# Prolines on a loop: a nanobody talk in steps

Picture two prolines side by side on a loop of the target, rigid and greasy, with a glutamate close by. A good binder has to cover the prolines and do something useful with the charge. The target was a DUF5069 domain-containing protein from Verrucomicrobiota, and the binder was a nanobody, a single antibody domain that binds largely through three loops, CDR1 to CDR3. Everything here, structures and binding effects alike, was inferred by computation; none of it was observed in an experiment.

Target sequence: MSFPIRSPRDTVGGIMVFGRILDKIRLNASEGLPPGYHLGIIAGKRTFDDRVCTLLGVTFEALSARVLDGGTDEELLEWCFQNGRKPDPEHIELFNGFMMKRGWRDVATSGLIQQRAEAGLGHREDLVTFFDLMDTEEGRAA

Starting nanobody: QVQLQESGGGLVQAGGSLRLSCAASGSISSIDMAGWYRQAPGKQREFVAISWGTGSFYAGSVKGRFTISRDNAKNTVYLQMNSLEPEDTAVYYCNVRSGRRNYWGQGTQVTVSA

In silico complex, binder last:
């Protein structure tokens, strides 16, 4: 296993970010989360975790409780389908497209640039999405 | 100016041990997260271990054999490597996060002979 929290680009059932949420929930339960990592809902913010839970029609609290009972990533995704909804392929495509481009030429661009500079990576103008920044900060990309 | 200097690499026989050190020079206020990565010739860099506060996590290939630790008084990060195998041969890089900044060392060579 690589870095304990997988890339947001990695998919479970074709859905980005979901597997990363599972990793964060599991790690938090065993070792805690590293500094700068967050789980679930932040008041006043649309976190990536919130967006995945919205796509699947489950609350973060219900998902978190279910993850802690165990099971494979695929079993957990199926649970979300049964207890929330199964997005059709077009909704998955739109969701993935939005998430992987977040920070590029959108309302979040200034936040990305600020966070990149705070990380000491302000010179890295090639990091144009939050997914790019996450992969770089976590050692999966140069 | 903060710089990371790895040391403790070298040649060791299979089954042996090495302890890598990564000393932060300059003005660093804290080590909030520390990590070790490695890269063998012709391969992608791979994660080895990270540590933060009281938490830690290891790649499956090294779990039980390697231990990450740190001495905050010396601003130094360590990797104790036991039961070394030829497949552990690589350049080992330390990574330190202090505040929001990431720092990377230049690497130290570890060679494990049969």

Numbers run sequentially along each chain. The prolines were the target's P34 and P35, and the glutamate was E31. In the starting model, the binder's W52, in CDR2, lay over L27, E31, G32, L33 and both prolines. Nearby, I50 and F57 met the target's F3 and P4, while R100, in CDR3, formed a salt bridge with the target's E118. Each step below was judged against the parent sequence, meaning the best design so far.

Step 1. The first swaps were I50F + N102H, in CDR2 and CDR3. Predicted binding was essentially unchanged, so the parent sequence stayed. I50 had touched the target's F3 and P4; F50 kept only F3. At 102, asparagine had made light contact with A119 and E137, and histidine rested more firmly on E137. Perhaps the small loss offset the small gain.

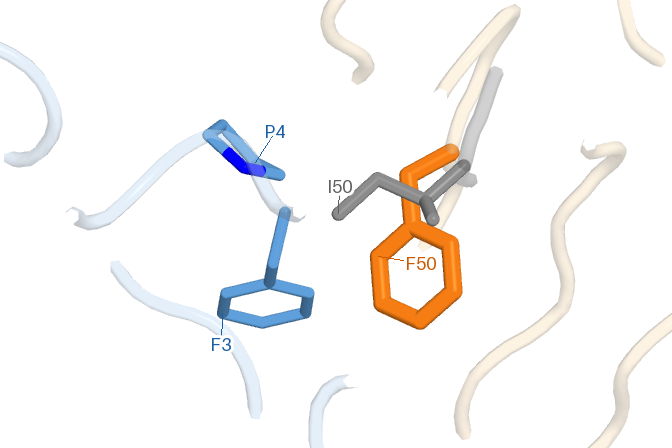
Close-up of I50F, with the old side chain in gray, the new one in orange and the target's F3 and P4 in blue. These views use one predicted model apiece and draw its polar contacts as dashes; the description keeps to bonds found in a majority of the models.

Step 2. Next came M33V + G53K + N102H. The trio outperformed the parent sequence in silico by a wide margin and replaced it. In CDR1, M33 had touched the target's P34, whereas V33 touched P35. H102 now hydrogen-bonded to E137, and its backbone paired with that of A119. K53 made no steady contact, so its share is unexplained. A likely contributor was the new polar contact at 102, but the three swaps were never separated.

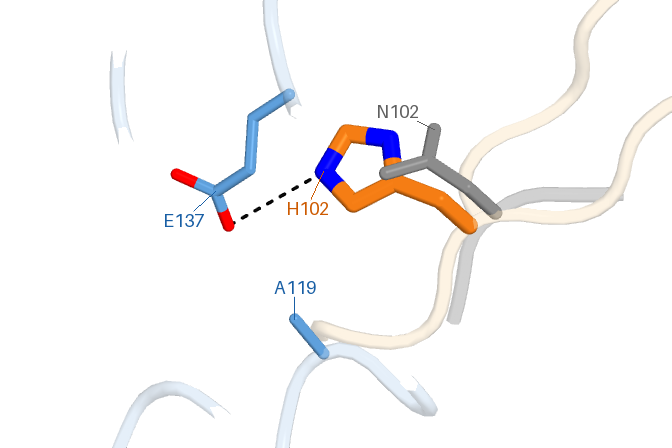
Close-up of N102H with the target's A119 and E137.

Step 3. S56G + F57A + H102N followed, and the result was modelled as a tie; the parent sequence was kept. G56 preserved the backbone hydrogen bond to the target's E31, which needs no side chain. A57 still touched P4, and N102 still hydrogen-bonded to E137 while its backbone pairing moved from A119 to E118. The natural inference is that the main contacts at these positions survived the trimming.

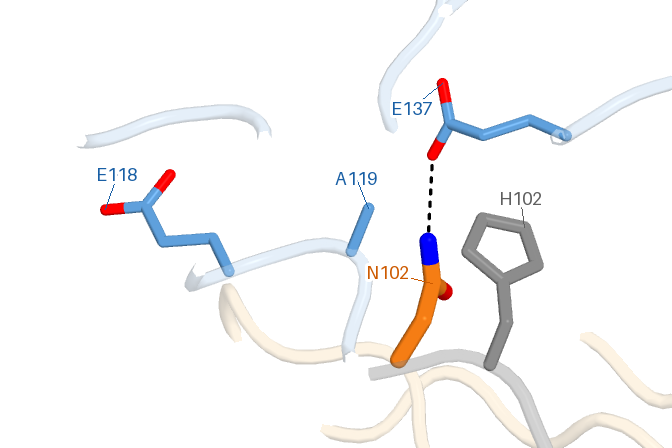
Close-up of H102N with the target's E118, A119 and E137.

Step 4. With F57N + H102V, binding was predicted to improve plainly, and this pair became the parent sequence. N57 held the contact with the target's P4 without an aromatic ring. V102 gave up the hydrogen bond to E137 but touched A119, and its backbone paired with E118. It seems that a side-chain bond to E137 was dispensable. Which swap helped more remains open.

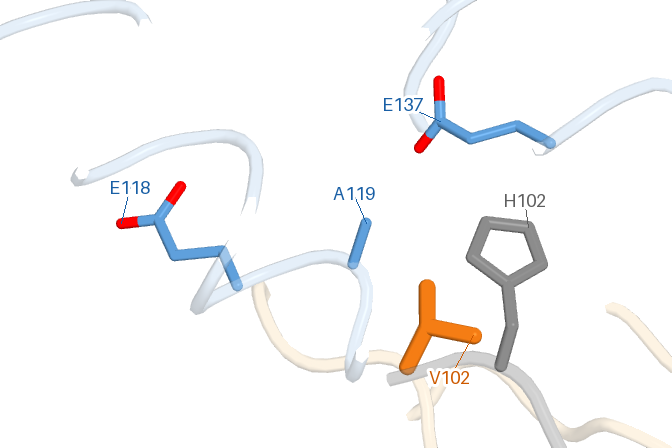
Close-up of H102V with the target's E118, A119 and E137.

Step 5. G55R + S56T changed two neighbors in CDR2, and the pair was predicted to impair binding severely. The parent sequence stood. Both original residues had only grazed the target's E31. The model found no trustworthy placement for the variant, so there are no new contacts to compare. Arginine's charge should suit a glutamate, so its bulk, where glycine had no side chain, is the likelier problem.

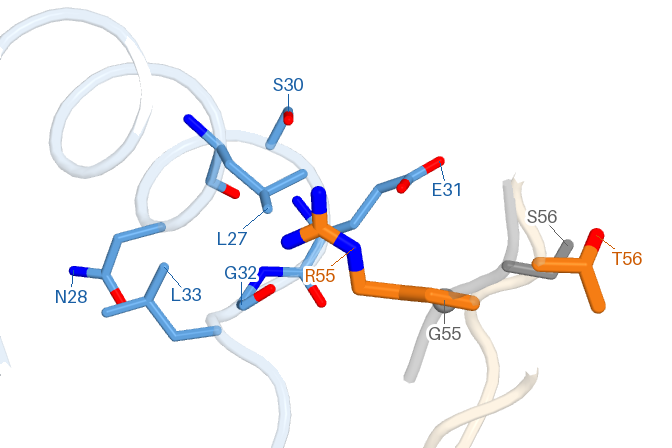
Close-up of G55R and S56T, laid onto the parent pose, with the target's L27, N28, S30, E31, G32 and L33.

Step 6. W52F + Y58I + V102K underperformed the parent sequence in silico by a large margin and was dropped. W52 had covered L27, G32, L33, P34 and P35, with its side chain hydrogen-bonded to the backbone of E31 and G32. Y58 had only brushed M1 and S2, and V102 had sat on A119. No dependable complex was modelled for the variant. Phenylalanine is aromatic but cannot make tryptophan's hydrogen bonds, which may explain part of the loss.

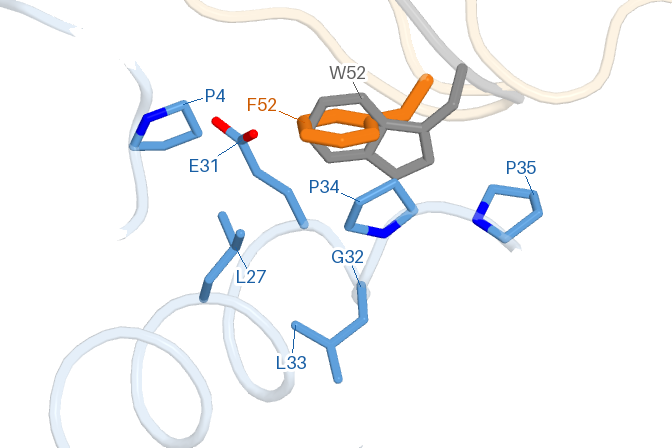
Close-up of W52F with the target's P4, L27, E31, G32, L33, P34 and P35.

Step 7. W52L + R97L + R100Q was also predicted to weaken binding greatly, leaving the parent sequence in place. Besides W52's broad contact, these swaps altered R97, which lay against the target's P35 and G36, and R100, which held the salt bridge with E118. The new arrangement could not be modelled reliably. Glutamine carries no charge, so losing that salt bridge is a plausible contributor, though not an isolated one.

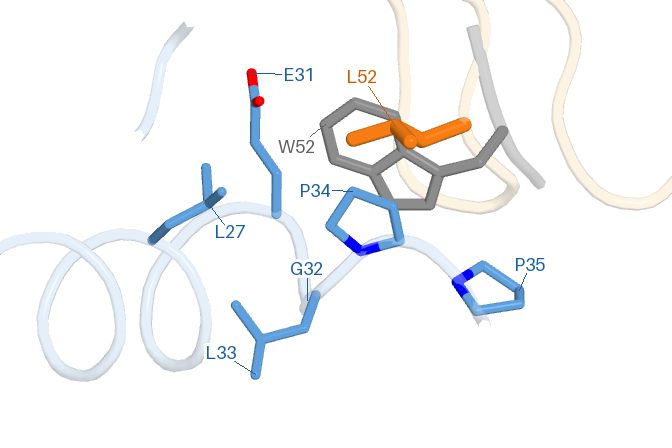
Close-up of W52L, laid onto the parent pose, with the target's L27, E31, G32, L33, P34 and P35.

Step 8. V33L + G55S looked modest on paper, yet its computed binding was far worse, and the parent sequence was retained. V33 had touched the target's P35, and G55 had just reached E31. The variant's pose was too uncertain to read. Both swaps added size, which may have been poorly tolerated at one site or both.

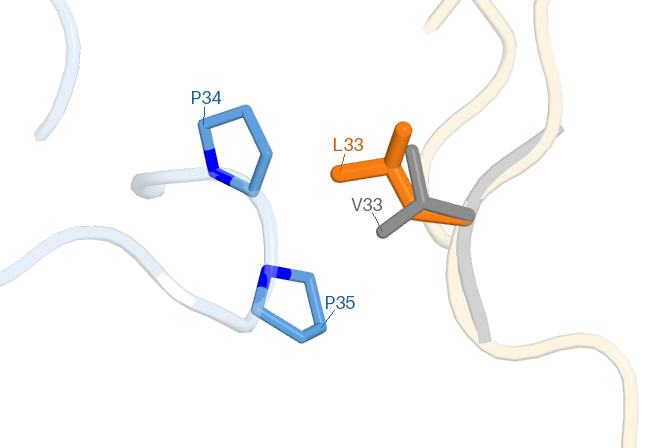
Close-up of V33L, laid onto the parent pose, with the target's P34 and P35.

Step 9. G55K + N57F + V102H fell far short of the parent sequence in the predictions and was not carried forward. N57 had touched the target's P4, and V102 had touched A119 and paired with E118 through its backbone. Again there was no reliable pose. Here the history helps: F57 and H102 had already worked together in the step 2 design, so the added lysine at 55 is the main suspect.

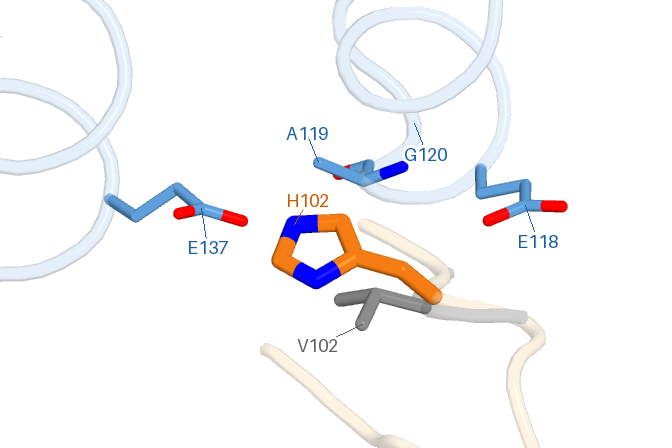
Close-up of V102H, laid onto the parent pose, with the target's E118, A119, G120 and E137.

Step 10. I50L + Y58F + R101S came out level with the parent sequence, which therefore remained. L50 touched both F3 and P4 of the target, where I50 had touched F3. F58 still skimmed S2, and S101 kept only a faint contact with E118. Losing the charge at 101 appeared affordable, perhaps because R100 already served E118.

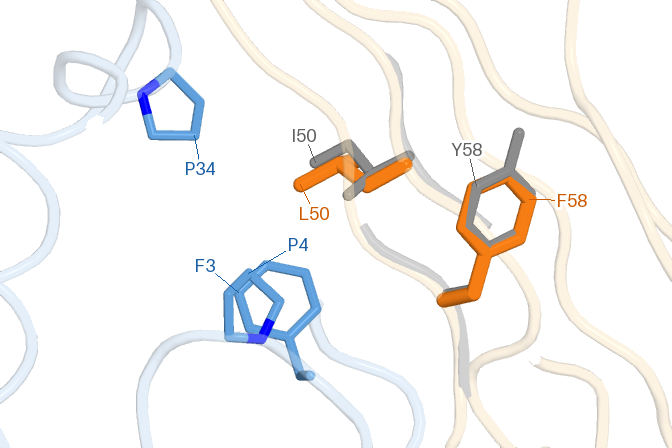
Close-up of I50L and Y58F with the target's F3, P4 and P34.

Step 11. R97H + R100K, both in CDR3, was expected to bind much less well, and the parent sequence held. R97 had lain against the target's P35 and G36, while R100 had bridged to E118. No convincing complex emerged. Lysine keeps the positive charge, so either charge alone was not enough at 100 or the fault lay with H97; the pair cannot tell us which.

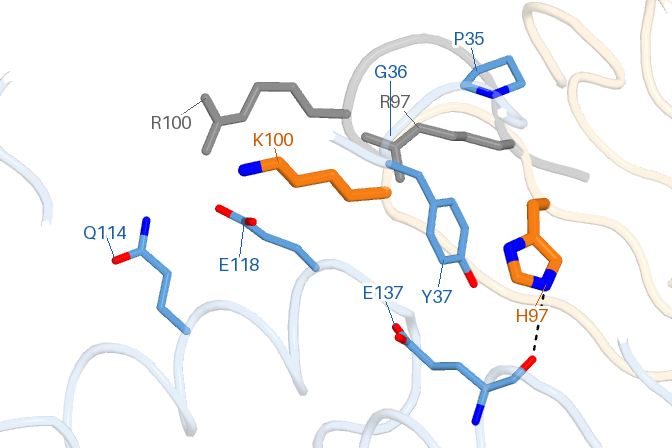
Close-up of R97H and R100K with the target's P35, G36, Y37, Q114, E118 and E137.

Step 12. V33F + V102N brought another large predicted loss, and the parent sequence survived. V33 had touched the target's P35; V102 had touched A119 and paired with E118. The modelled placement was again unreliable. Asparagine at 102 had been tolerated in step 3, so suspicion leans toward the bulky ring at 33, without proof.

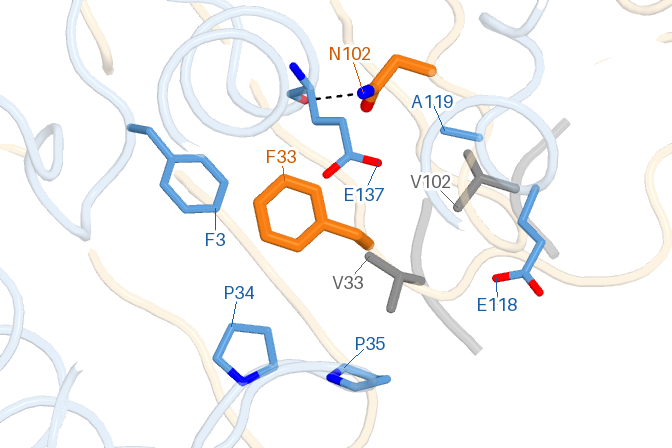
Close-up of V33F and V102N with the target's F3, P34, P35, E118, A119 and E137.

Step 13. S56V + V102S outperformed the parent sequence in silico by a plain margin and took its place. V56 made a backbone hydrogen bond to the target's E31, where S56 had made only slight contact. S102 stayed against A119, and its backbone now paired with both E118 and G120. A small side chain may suit this closely paired stretch, but the two swaps share the credit.

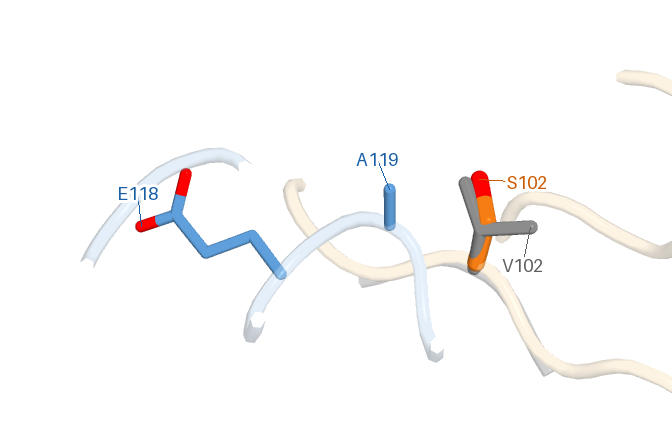
Close-up of V102S with the target's E118 and A119.

Step 14. V33Q + V56S + N57L was predicted to impair binding badly, and the parent sequence stayed. This time the pose was readable. Q33 still touched the target's P35, and L57 spread over P4, L27, E31 and P34. But N57's hydrogen bond to E31 was gone, as was the backbone bond from 56. More greasy contact apparently did not repay lost polar contact.

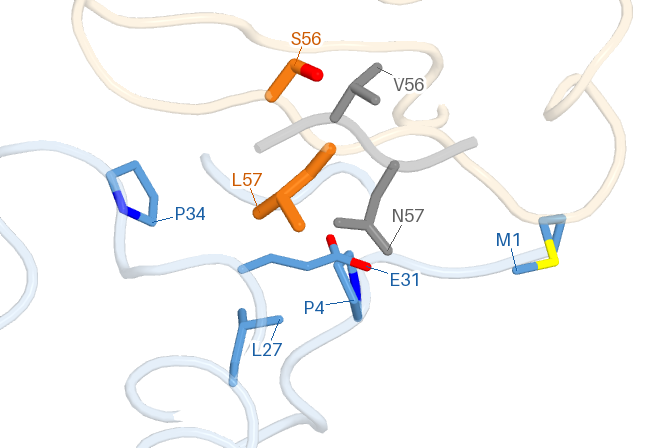
Close-up of N57L and V56S with the target's M1, P4, L27, E31 and P34.

Step 15. W52N + V56H + S102Y was far weaker by prediction, so the parent sequence continued. The swaps touched W52's broad contact, V56's backbone bond to the target's E31, and S102's place beside A119. The model offered no pose worth interpreting. Asparagine is small and polar, a poor stand-in for a large aromatic over prolines.

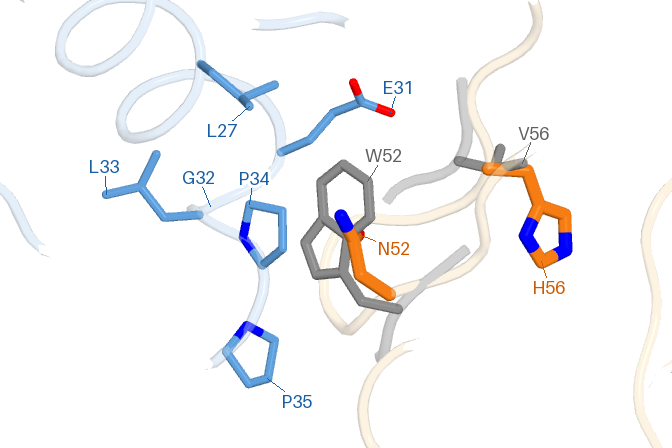
Close-up of W52N and V56H, laid onto the parent pose, with the target's L27, E31, G32, L33, P34 and P35.

Step 16. D32I + I50L + T54L also lost heavily in the computed comparison, and the parent sequence was unchanged. D32 had touched the target's P35, I50 had met F3 and P4, and T54's side chain had hydrogen-bonded to the backbone of E31. The variant had no dependable pose. L50 had been harmless in step 10, and leucine cannot replace threonine's hydrogen bond, so T54L is a reasonable suspect alongside D32I.

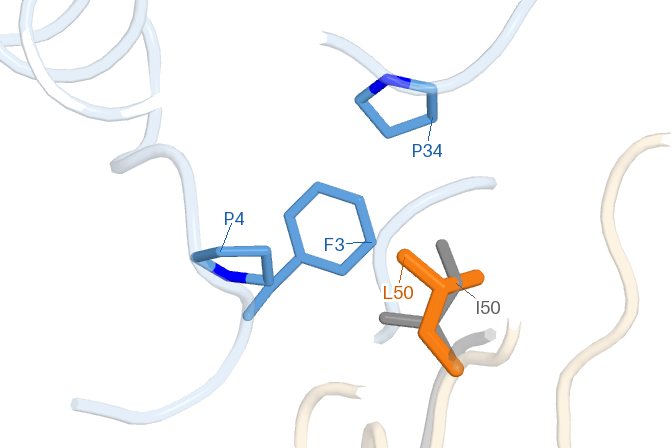
Close-up of I50L, laid onto the parent pose, with the target's F3, P4 and P34.

Step 17. W52R + T54H was predicted to be much worse than the parent sequence and was set aside. It altered two residues that hydrogen-bonded to the backbone of the target's E31, and the model could not place the result with confidence. A charged, nonaromatic side chain probably suits the surface of L27, L33 and the prolines less well than tryptophan.

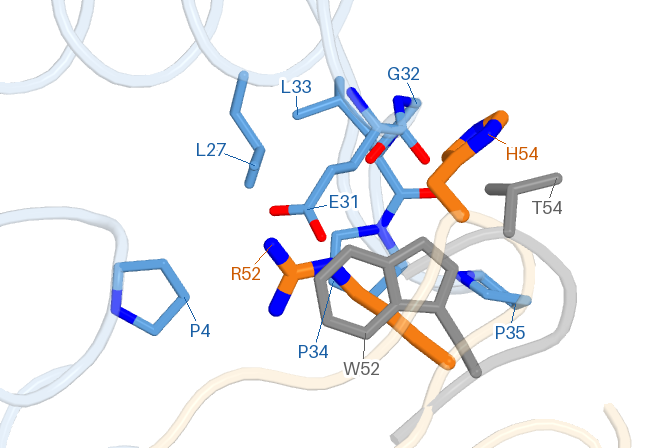
Close-up of W52R and T54H, laid onto the parent pose, with the target's P4, L27, E31, G32, L33, P34 and P35.

The best design overall was therefore the one from step 13, predicted to bind far better than the start. It carried M33V + G53K + S56V + F57N + N102S.

Final nanobody: QVQLQESGGGLVQAGGSLRLSCAASGSISSIDVAGWYRQAPGKQREFVAISWKTGVNYAGSVKGRFTISRDNAKNTVYLQMNSLEPEDTAVYYCNVRSGRRSYWGQGTQVTVSA

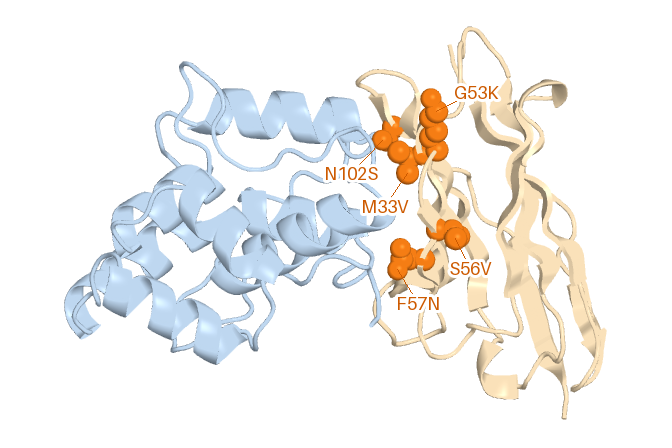
The whole final complex, with the target in pale blue, the binder in pale orange and the side chains that differ from the start as orange spheres.

So what does this target want? The predictions favor a broad aromatic that can also hydrogen-bond, W52, over L27, L33 and the prolines. Every replacement tried there fared far worse, though always with companions. Around it, they favor compact V33 against P35, T54 bonding to E31, and N57 serving both P4 and E31. Position 50 accepts isoleucine or leucine beside F3 and P4.

On the CDR3 side, the favored pattern is R97 against P35 and G36, R100 paired with E118, and a small residue such as S102 beside A119, where backbone pairing matters more than reach. Position 101 looks forgiving. Glycine at 55 is best left alone: arginine, serine and lysine each appeared in a failed combination, with lysine the clearest suspect. The benefit of K53 remains unexplained.

Above all, the predictions warn against trading the polar contacts around E31 and E118 for extra bulk or grease.